Biochemist: A methionine amid a crowd of arginines marks this site on our target, a phosphotyrosine protein phosphatase I domain-containing protein from Blastococcus.

The target sequence is: MAADAQVLFICTGNQCRSPLAERLATAWGKALLGHRSGELRIASAGMAASDGVAMDADSAAVLRALGGDPGGFTSRALTGELADGADLVLTMTREQRRAVLQRAPRAMRRTFTLREAADLLLHADTDGIAALPPRDRVRELAGRLNAGRAQRPSGADDDIEDPIGRPVEVHRQVGDAIAEALRPLAELLFADVPRTVPAISGTKLRVRSTVASA

The starting minibinder is: MEELLKLIKEVINSDEDTLNEKMKALYKYIEENGKKYEGNEKIKDIVEYAKKIVKFFLKNGLGEDFTFKQIIQQIREVYEDLQEAIEELEEEQ

The two are predicted to dock like this:
Amino acid sequence: MAADAQVLFICTGNQCRSPLAERLATAWGKALLGHRSGELRIASAGMAASDGVAMDADSAAVLRALGGDPGGFTSRALTGELADGADLVLTMTREQRRAVLQRAPRAMRRTFTLREAADLLLHADTDGIAALPPRDRVRELAGRLNAGRAQRPSGADDDIEDPIGRPVEVHRQVGDAIAEALRPLAELLFADVPRTVPAISGTKLRVRSTVASA
Amino acid sequence: MEELLKLIKEVINSDEDTLNEKMKALYKYIEENGKKYEGNEKIKDIVEYAKKIVKFFLKNGLGEDFTFKQIIQQIREVYEDLQEAIEELEEEQ
């Protein structure tokens, strides 16, 4: 009932990339926040998805290898209402980011490709975010990423390849790319609230004390 | 296509005082000429996106949701995506 903030992952079919991101983030949230993981709703949708389709078997296998649980997952179509309701929207490609914003232009400040968000985080001022309740961290992070957006170089490769119909090794490579990009965001969003945040100079301080290094 | 790219670049090169004028010109052009770009799905998608973003700006203006820098970045990405799509189309021919 108190879980108000939502992170929404988007891909095309909602069978490979965005379900993997959703379930990996869910697993990390449970591991890092325990009982407070319910303050964040983590969901996914597809810009051209059918409703009710199970996760792709090869992507599900990769998710399991990464520590996530594909059980009970069913796909759903992206709607403007779903995008408007999310506090952070993370897409796998720039085309998908356009699709979100076509449906929900008001979401512009909080919609990024996953790689864009990870890159922006490298240069963002994250001071104080980990001290917030988890539900407030998402909104604050989205604002800080957005503040850096105009300074990001053009032409960055933001797209994560669609593995559907491809060999399992492609699914593994895609899953690893998603995990790599997602991990620093998750470490910040799911940081345990320490009694004291370390007083270390400089921006871009990562809160590490409770995050499993594996 | 040269005319569309020129109008987009004029938005990119605007400042806060001229942005509204340039956005209006771009929107009008897309409304009047957008059907000529429907022959390629990628280009059509980018043009439809541009139209939606420009229309939203014209209704709501600059503010906390739409800062000048954010709008220019989005329009710059439209320009880059169109150039990439054009290059891909030319390589197929």
């Amino acid at each position: 009932m108190a879980a108000d903030a939502q992170v929404l992952f988007i891909c095309t079919g909602n069978q490979c990339r965005s379900p993997l991101a959703e379930r990996l983030a869910t697993a990390w949230g449970k591991a890092l926040l325990g009982h407070r993981s319910g303050e964040l709703r983590i969901a996914s949708a597809g810009m051209a998805a059918s409703d009710g389709v199970a996760m792709d078997a090869d992507s599900a296998a990769v998710l399991r290898a990464l520590g996530g649980d594909p059980g009970g997952f069913t796909s759903r179509a992206l709607t403007g209402e779903l995008a408007d309701g999310a506090d952070l929207v993370l897409t796998m490609t720039r085309e998908q980011r356009r699709a979100v914003l076509q449906r929900a232009p008001r979401a512009m400040r909080r919609t990024f490709t996953l790689r864009e968000a990870a890159d922006l985080l490298l240069h963002a001022d994250t001071d104080g975010i980990a001290a917030l309740p988890p539900r407030d961290r998402v909104r604050e992070l989205a604002g800080r990423l957005n503040a850096g957006r105009a300074q990001r170089p053009s032409g960055a490769d933001d797209d994560i390849e669609d593995p559907i119909g491809r060999p399992v090794e492609v699914h593994r490579q895609v899953g690893d790319a998603i995990a790599e990009a997602l991990r620093p965001l998750a470490e910040l969003l799911f940081a345990d609230v320490p009694r004291t945040v370390p007083a270390i100079s400089g921006t871009k301080l990562r809160v590490r004390s409770t995050v499993a290094s594996a | 296509m040269e005319e569309l790219l020129k109008l987009i670049k004029e938005v990119i090169n605007s400042d806060e005082d001229t942005l509204n004028e340039k956005m209006k010109a771009l929107y009008k052009y897309i409304e009047e000429n957008g059907k000529k770009y429907e022959g390629n799905e990628k280009i059509k998608d980018i043009v439809e996106y541009a139209k939606k973003i420009v229309k939203f700006f014209l209704k709501n203006g600059l503010g906390e949701d739409f800062t000048f820098k954010q709008i220019i970045q989005q329009i710059r990405e439209v320009y880059e995506d169109l150039q990439e799509a054009i290059e891909e189309l030319e390589e197929e021919q």

Structural biologist: That methionine is the target's M108. The binder has 93 residues, and every target residue we discuss is numbered 94 or higher. All structures and outcomes here are computed, with no experiment to confirm them. Each step is compared with the template, meaning the best design so far.

Biochemist: In binder helix 4, Q70 hydrogen-bonds to the target's N146. In your opinion, does Q70->M push affinity up or down?

Structural biologist: Up, by prediction, so it enters the template. M70 leaves N146 and settles against M108 and R109. A flexible, nonpolar side chain probably suits that methionine and the arginine's hydrocarbon stem.

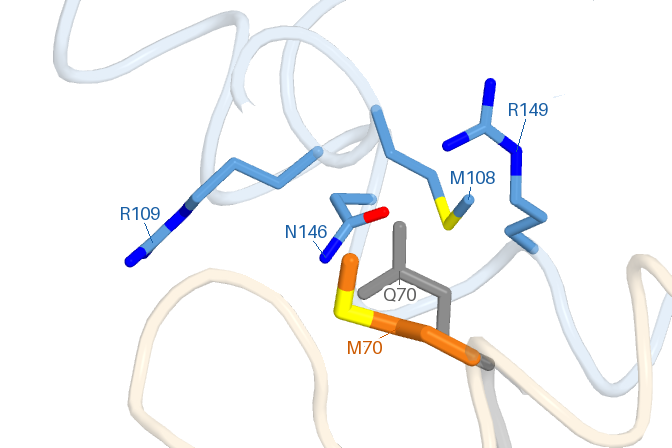
Q70->M is shown with the old side chain gray, the new one orange, and target residues M108, R109, N146 and R149 blue. Each close-up shows one of several predicted models, with close polar atoms joined by dashes; the description keeps to bonds found in a majority of the models.

Biochemist: F56, in helix 3, rests on the target's P105 and R106. If we swap in F56->I, does the binder hold on any differently?

Structural biologist: Yes, it is predicted to lose some hold, and the template stays. Isoleucine keeps P105 but no longer reaches R106, so the smaller side chain seems to cover less of this patch.

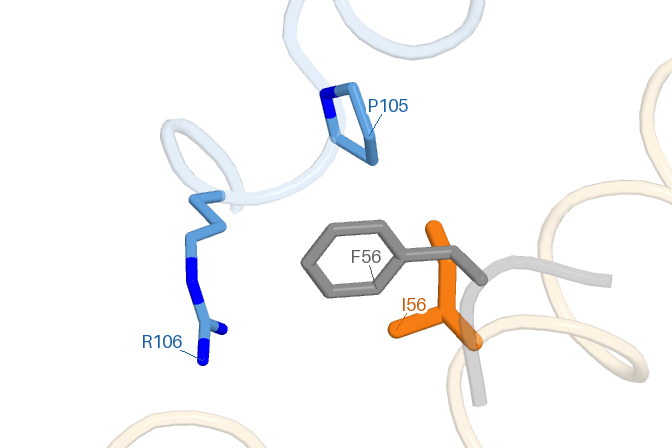
F56->I is shown beside target P105 and R106.

Biochemist: Y49, also in helix 3, lies against R98, L101 and Q102. What consequence does Y49->V have?

Structural biologist: Predicted binding becomes much weaker, so we keep tyrosine. The variant cannot be placed reliably on the target. Presumably valine is too short to replace a ring spread along the target's helix.

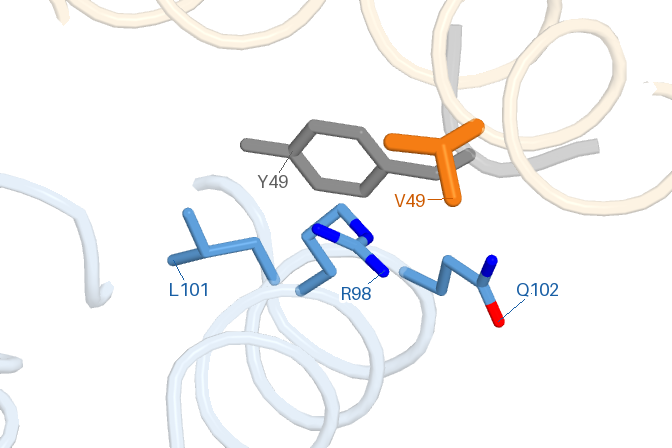
Y49->V is shown with target R98, L101 and Q102.

Biochemist: I53 grazes L101 and M108, F56 covers P105 and R106, and Q74 leans on M108 from helix 4. Is the binder improved by I53->A/F56->Y/Q74->A?

Structural biologist: It appears not; modelled binding worsens sharply, and the template stands. No trustworthy arrangement emerges. The alanines may hollow out the packing around M108, but their effect can't be separated from the tyrosine's.

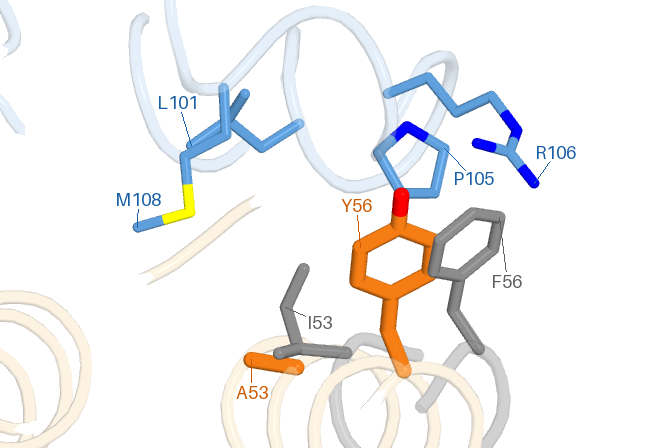
F56->Y and I53->A are shown near target L101, P105, R106 and M108.

Biochemist: Along helix 3, D45 forms a salt bridge with R98 near the like-charged E95, Y49 sits on its patch, and N60 hydrogen-bonds to R106. Should I expect D45->H/Y49->H/N60->Y to boost binding?

Structural biologist: No, expect a steep decline, so none is kept. The binder's position becomes uncertain. Losing an acid beside R98 or shrinking the ring at 49 could each hurt, as could the extra bulk at 60.

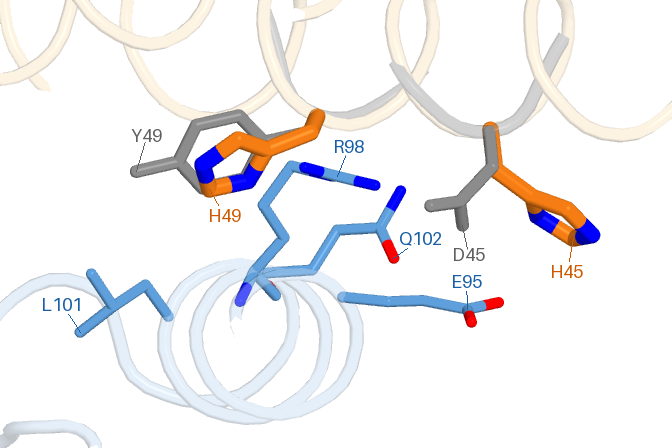
Y49->H and D45->H are overlaid on the template's pose, with target E95, R98, L101 and Q102.

Biochemist: F66, in the loop between helices 3 and 4, touches M108. How does F66->L change affinity?

Structural biologist: It probably leaves it unchanged, going by the prediction, and the template keeps F66. Leucine still meets M108, suggesting that either hydrophobic side chain can serve.

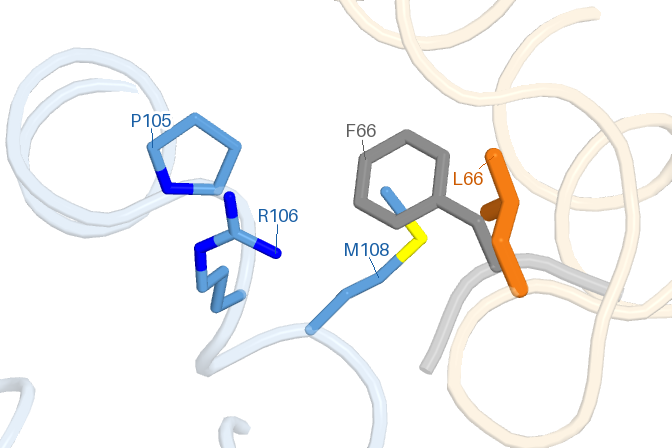
F66->L is shown with target P105, R106 and M108.

Biochemist: Back to Q74, against M108. Which way would you say Q74->E moves affinity?

Structural biologist: Up, by a large predicted margin, and this becomes the template. E74 keeps M108 and adds salt bridges to R97 and R149. Nearby, E77 also pairs with R149, while Q73 gains a hydrogen bond to that arginine's backbone and contact with A150. Glutamate is nearly glutamine's shape, so the likely benefit is negative charge between arginines with the packing preserved.

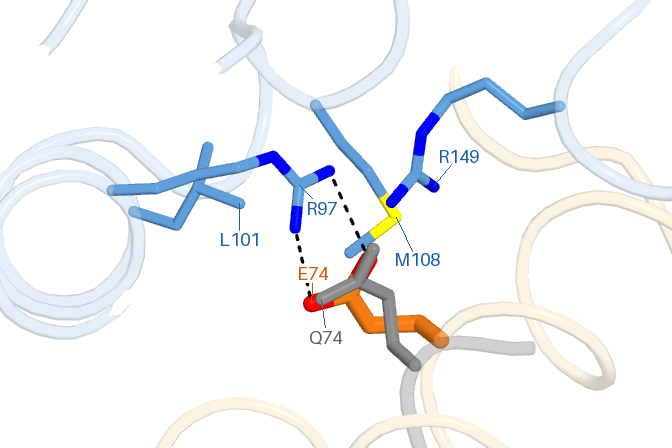
Q74->E is shown among target R97, L101, M108 and R149.

Biochemist: Further along helix 4, E77 pairs with R94, R97 and R149 but sits near the acidic E116, and E80 touches S154. Does the E77->L/E80->L variant grip any differently?

Structural biologist: Not really; the prediction is about the same, and the template stays. L77 only brushes R97, and L80 lies against R94, S154 and G155. E74 loses its bridge to R149, while E84 gains one to R94. The new contacts and relief from E116's repulsion may offset the lost attractions.

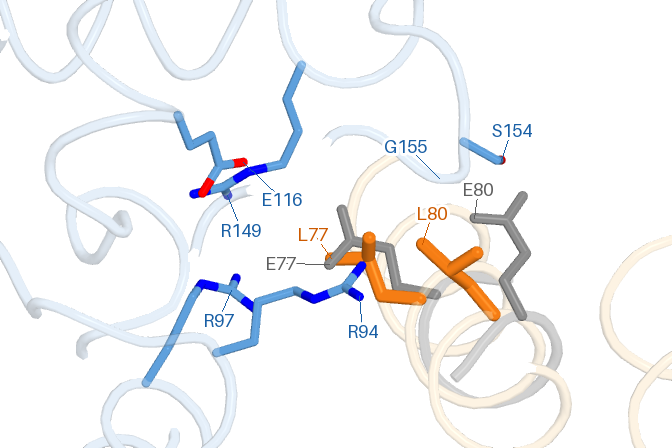
E77->L/E80->L is shown with target R94, R97, E116, R149, S154 and G155.

Biochemist: Y37, in helix 2, has no lasting contact with the target, and K52, in helix 3, touches Q102. What does Y37->F/K52->F do to binding?

Structural biologist: Computed binding becomes stronger, and both join the template. F52 spans Q102 and P105, while F37 still makes no consistent contact. Elsewhere, E80 gains a salt bridge to R94 and D45 loses its bridge to R98. An aromatic ring against proline is a plausible explanation, though neither mutation is tested alone.

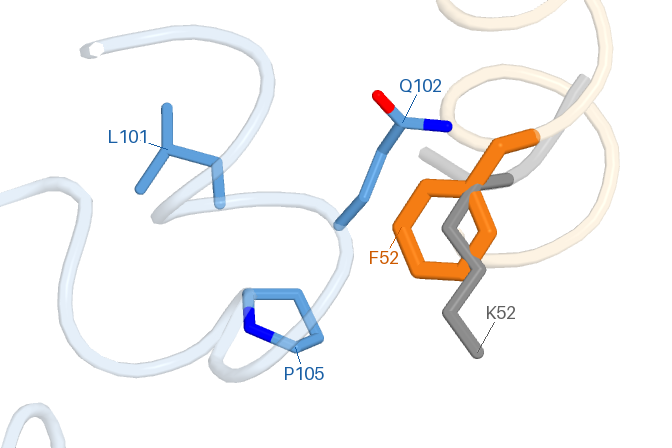
K52->F is shown beside target L101, Q102 and P105.

Biochemist: D45 now just sits near E95, and E48 skims Q102. In the loop, D65 forms a salt bridge with R106 and a backbone hydrogen bond to R109. Is D45->E/E48->D/D65->S an improvement?

Structural biologist: It appears not; predicted binding is far worse, so we drop it. E45 reaches R98, though still beside E95, and D48 remains marginal. F52 picks up L101, and K69 picks up A150. But S65 gives up the aspartate's bonds, F56 loses R106, and F66 loses P105 and R106. I suspect the loosened loop, without being able to isolate it.

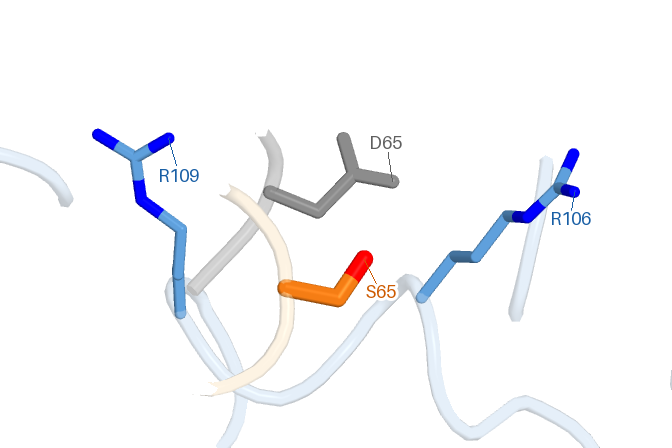
D65->S is shown with target R106 and R109.

Biochemist: F57, in helix 3, touches M108, as does E74 between R97 and R149. Should I expect a boost from F57->A/E74->I?

Structural biologist: No, expect a large decline; the template is unchanged. I74 still meets M108 but cannot form salt bridges, and A57 falls out of contact. F66 also leaves P105 and R106, and E77 parts from R149. Lost charge and lost packing may both contribute.

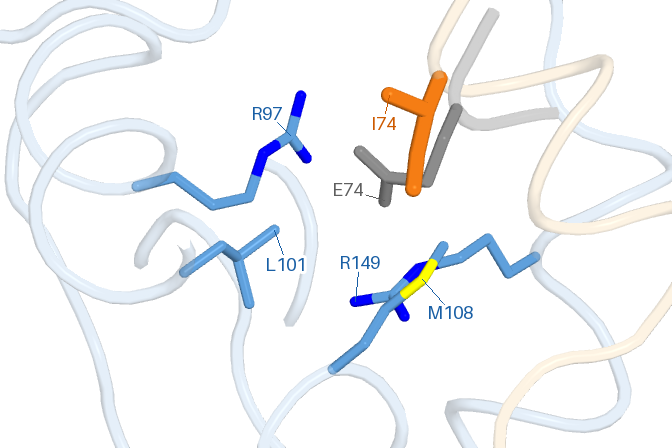
E74->I is shown among target R97, L101, M108 and R149.

Biochemist: R76, in helix 4, only grazes A150, and E74 has those same partners. How does E74->L/R76->F change affinity?

Structural biologist: It probably lowers it greatly, according to the prediction, so neither is kept. There is no dependable complex to inspect. Removing the acid between R97 and R149 is again a suspect, although F76 may share the blame.

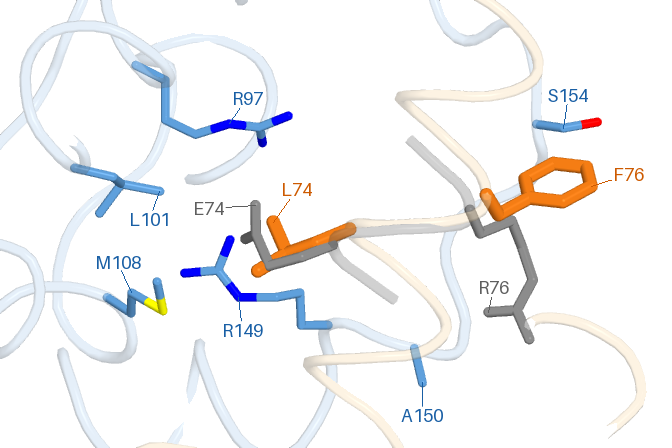
E74->L/R76->F is shown with target R97, L101, M108, R149, A150 and S154.

Biochemist: Take Y49, on R98, L101 and Q102, together with E74, between its arginines. I'd welcome your view on whether Y49->R/E74->V pushes affinity up or down.

Structural biologist: Far down, as modelled, and the template stands. The binder finds no convincing placement. Adding a positive charge and removing a negative one should both sit badly with so many arginines, and the tyrosine ring is gone too.

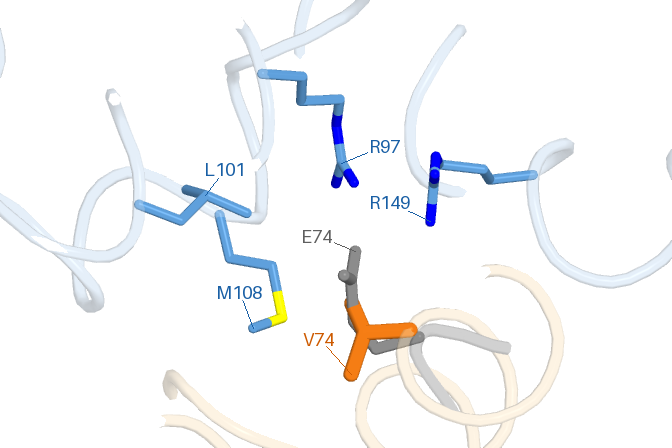
E74->V is overlaid on the template's pose, with target R97, L101, M108 and R149.

Biochemist: M70 nestles against M108 and R109. If we swap in M70->F, does the hold change?

Structural biologist: Yes, the predicted hold is much weaker, so methionine stays. F70 touches M108 and R149 but leaves R109. In the loop, D65 loses its bridge to R106, and F66 loses P105 and R106. Being hydrophobic is apparently not enough here: the rigid ring may displace the loop where methionine can bend to fit.

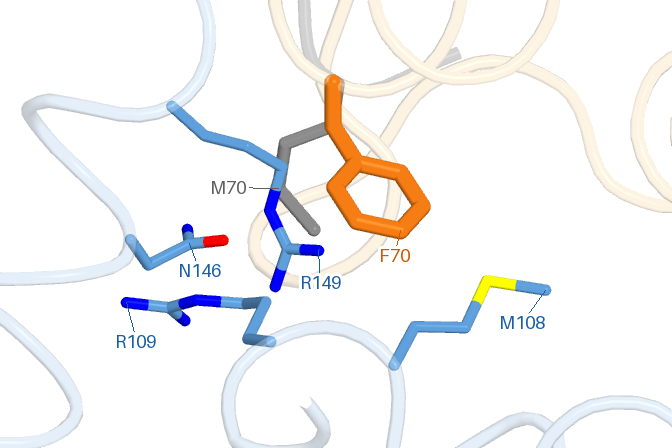
M70->F is shown with target M108, R109, N146 and R149.

Biochemist: E80 pairs with R94 and rests on S154. What follows from E80->Q?

Structural biologist: Very little; predicted binding is about the same, and we keep E80. Glutamine retains S154 without the salt bridge, so that charge pair seems dispensable.

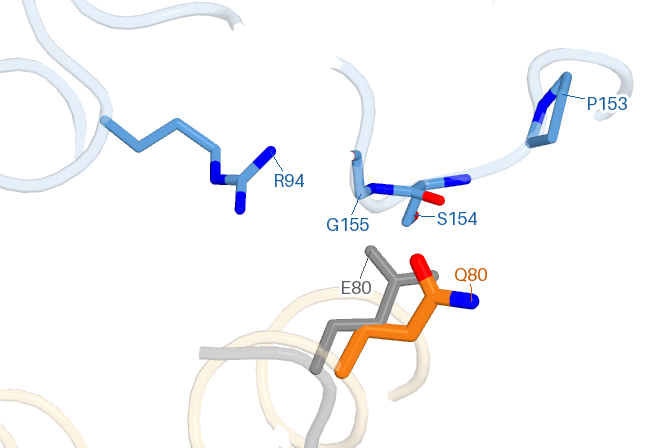
E80->Q is shown near target R94, P153, S154 and G155.

Biochemist: The loop's E64 makes only glancing contact with R109. Is the binder improved by E64->K?

Structural biologist: It appears not; computed binding worsens greatly, and glutamate stays. K64 also just skims R109, but the bridge from D65 to R106 disappears, as do F66's contacts with P105 and R106. Direct contact doesn't explain the drop. Perhaps a positive charge near those arginines pushes the loop away.

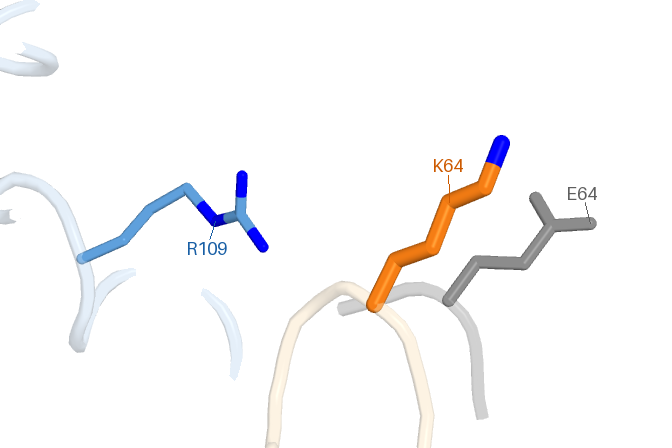
E64->K is shown beside target R109.

Biochemist: F56 covers P105 and R106, Q73 lies on R149 and A150, and E77 pairs with R97 and R149 close to E116. Should I expect F56->I/Q73->Y/E77->L to boost binding?

Structural biologist: Yes, a boost is predicted, and all three enter the template. Y73 lies against E116, R149 and R152, hydrogen-bonding to E116 and R152. I56 keeps only P105, and L77 just brushes R94 and R97. D45 regains R98, F52 reaches L101, and R76 hydrogen-bonds to the backbone of R152, while E74 loses its bridge to R149. The tyrosine's reach and one less acid near E116 may explain the gain, but neither is isolated. F56->I hurt by itself earlier, so it may simply be carried along.

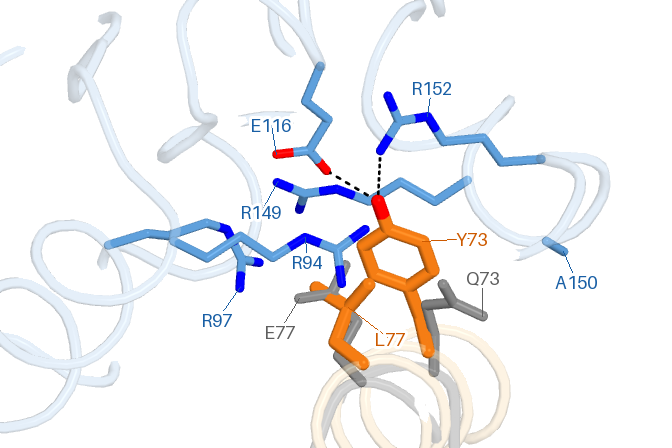
Q73->Y and E77->L are shown with target R94, R97, E116, R149, A150 and R152.

Biochemist: Which design is best overall?

Structural biologist: That one, which differs from the start by Y37->F/K52->F/F56->I/Q70->M/Q73->Y/Q74->E/E77->L. It is predicted to bind far better than the starting design, with a confidently modelled interface.

Its sequence is: MEELLKLIKEVINSDEDTLNEKMKALYKYIEENGKKFEGNEKIKDIVEYAKFIVKIFLKNGLGEDFTFKMIIYEIRLVYEDLQEAIEELEEEQ

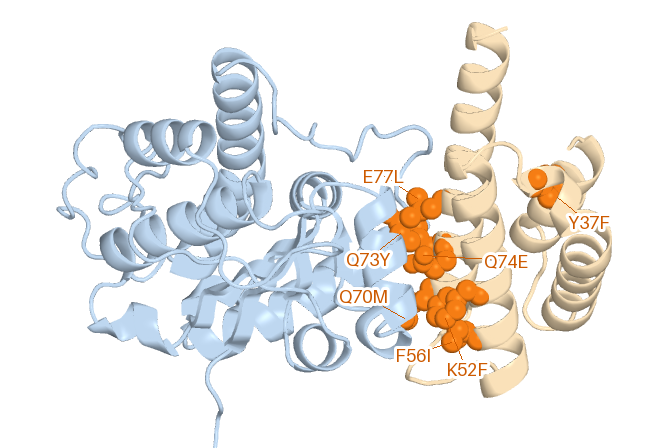
The whole final complex is shown with the target pale blue, the binder pale orange, and side chains that differ from the start as orange spheres.

Biochemist: So what does this target want from a binder?

Structural biologist: The predictions favor well-fitted nonpolar packing around the target's M108 and P105, with acids placed toward particular arginines. The clearest cases are glutamate at binder position 74, facing R97, and flexible methionine at 70. They also favor tyrosine at 49 and an acidic loop, E64 and D65, toward R109 and R106, with phenylalanine or leucine at 66. Phenylalanine at 52 and tyrosine at 73 look useful, though their support comes only from combined mutations. Not every salt bridge counts, since the acids at 77 and 80 appear replaceable.

The things to avoid, on these predictions, are a small side chain at 49, phenylalanine at 70 and a positive charge at 64. Be wary too of nonpolar residues at 74: every variant with one fares far worse, although each also carries other mutations.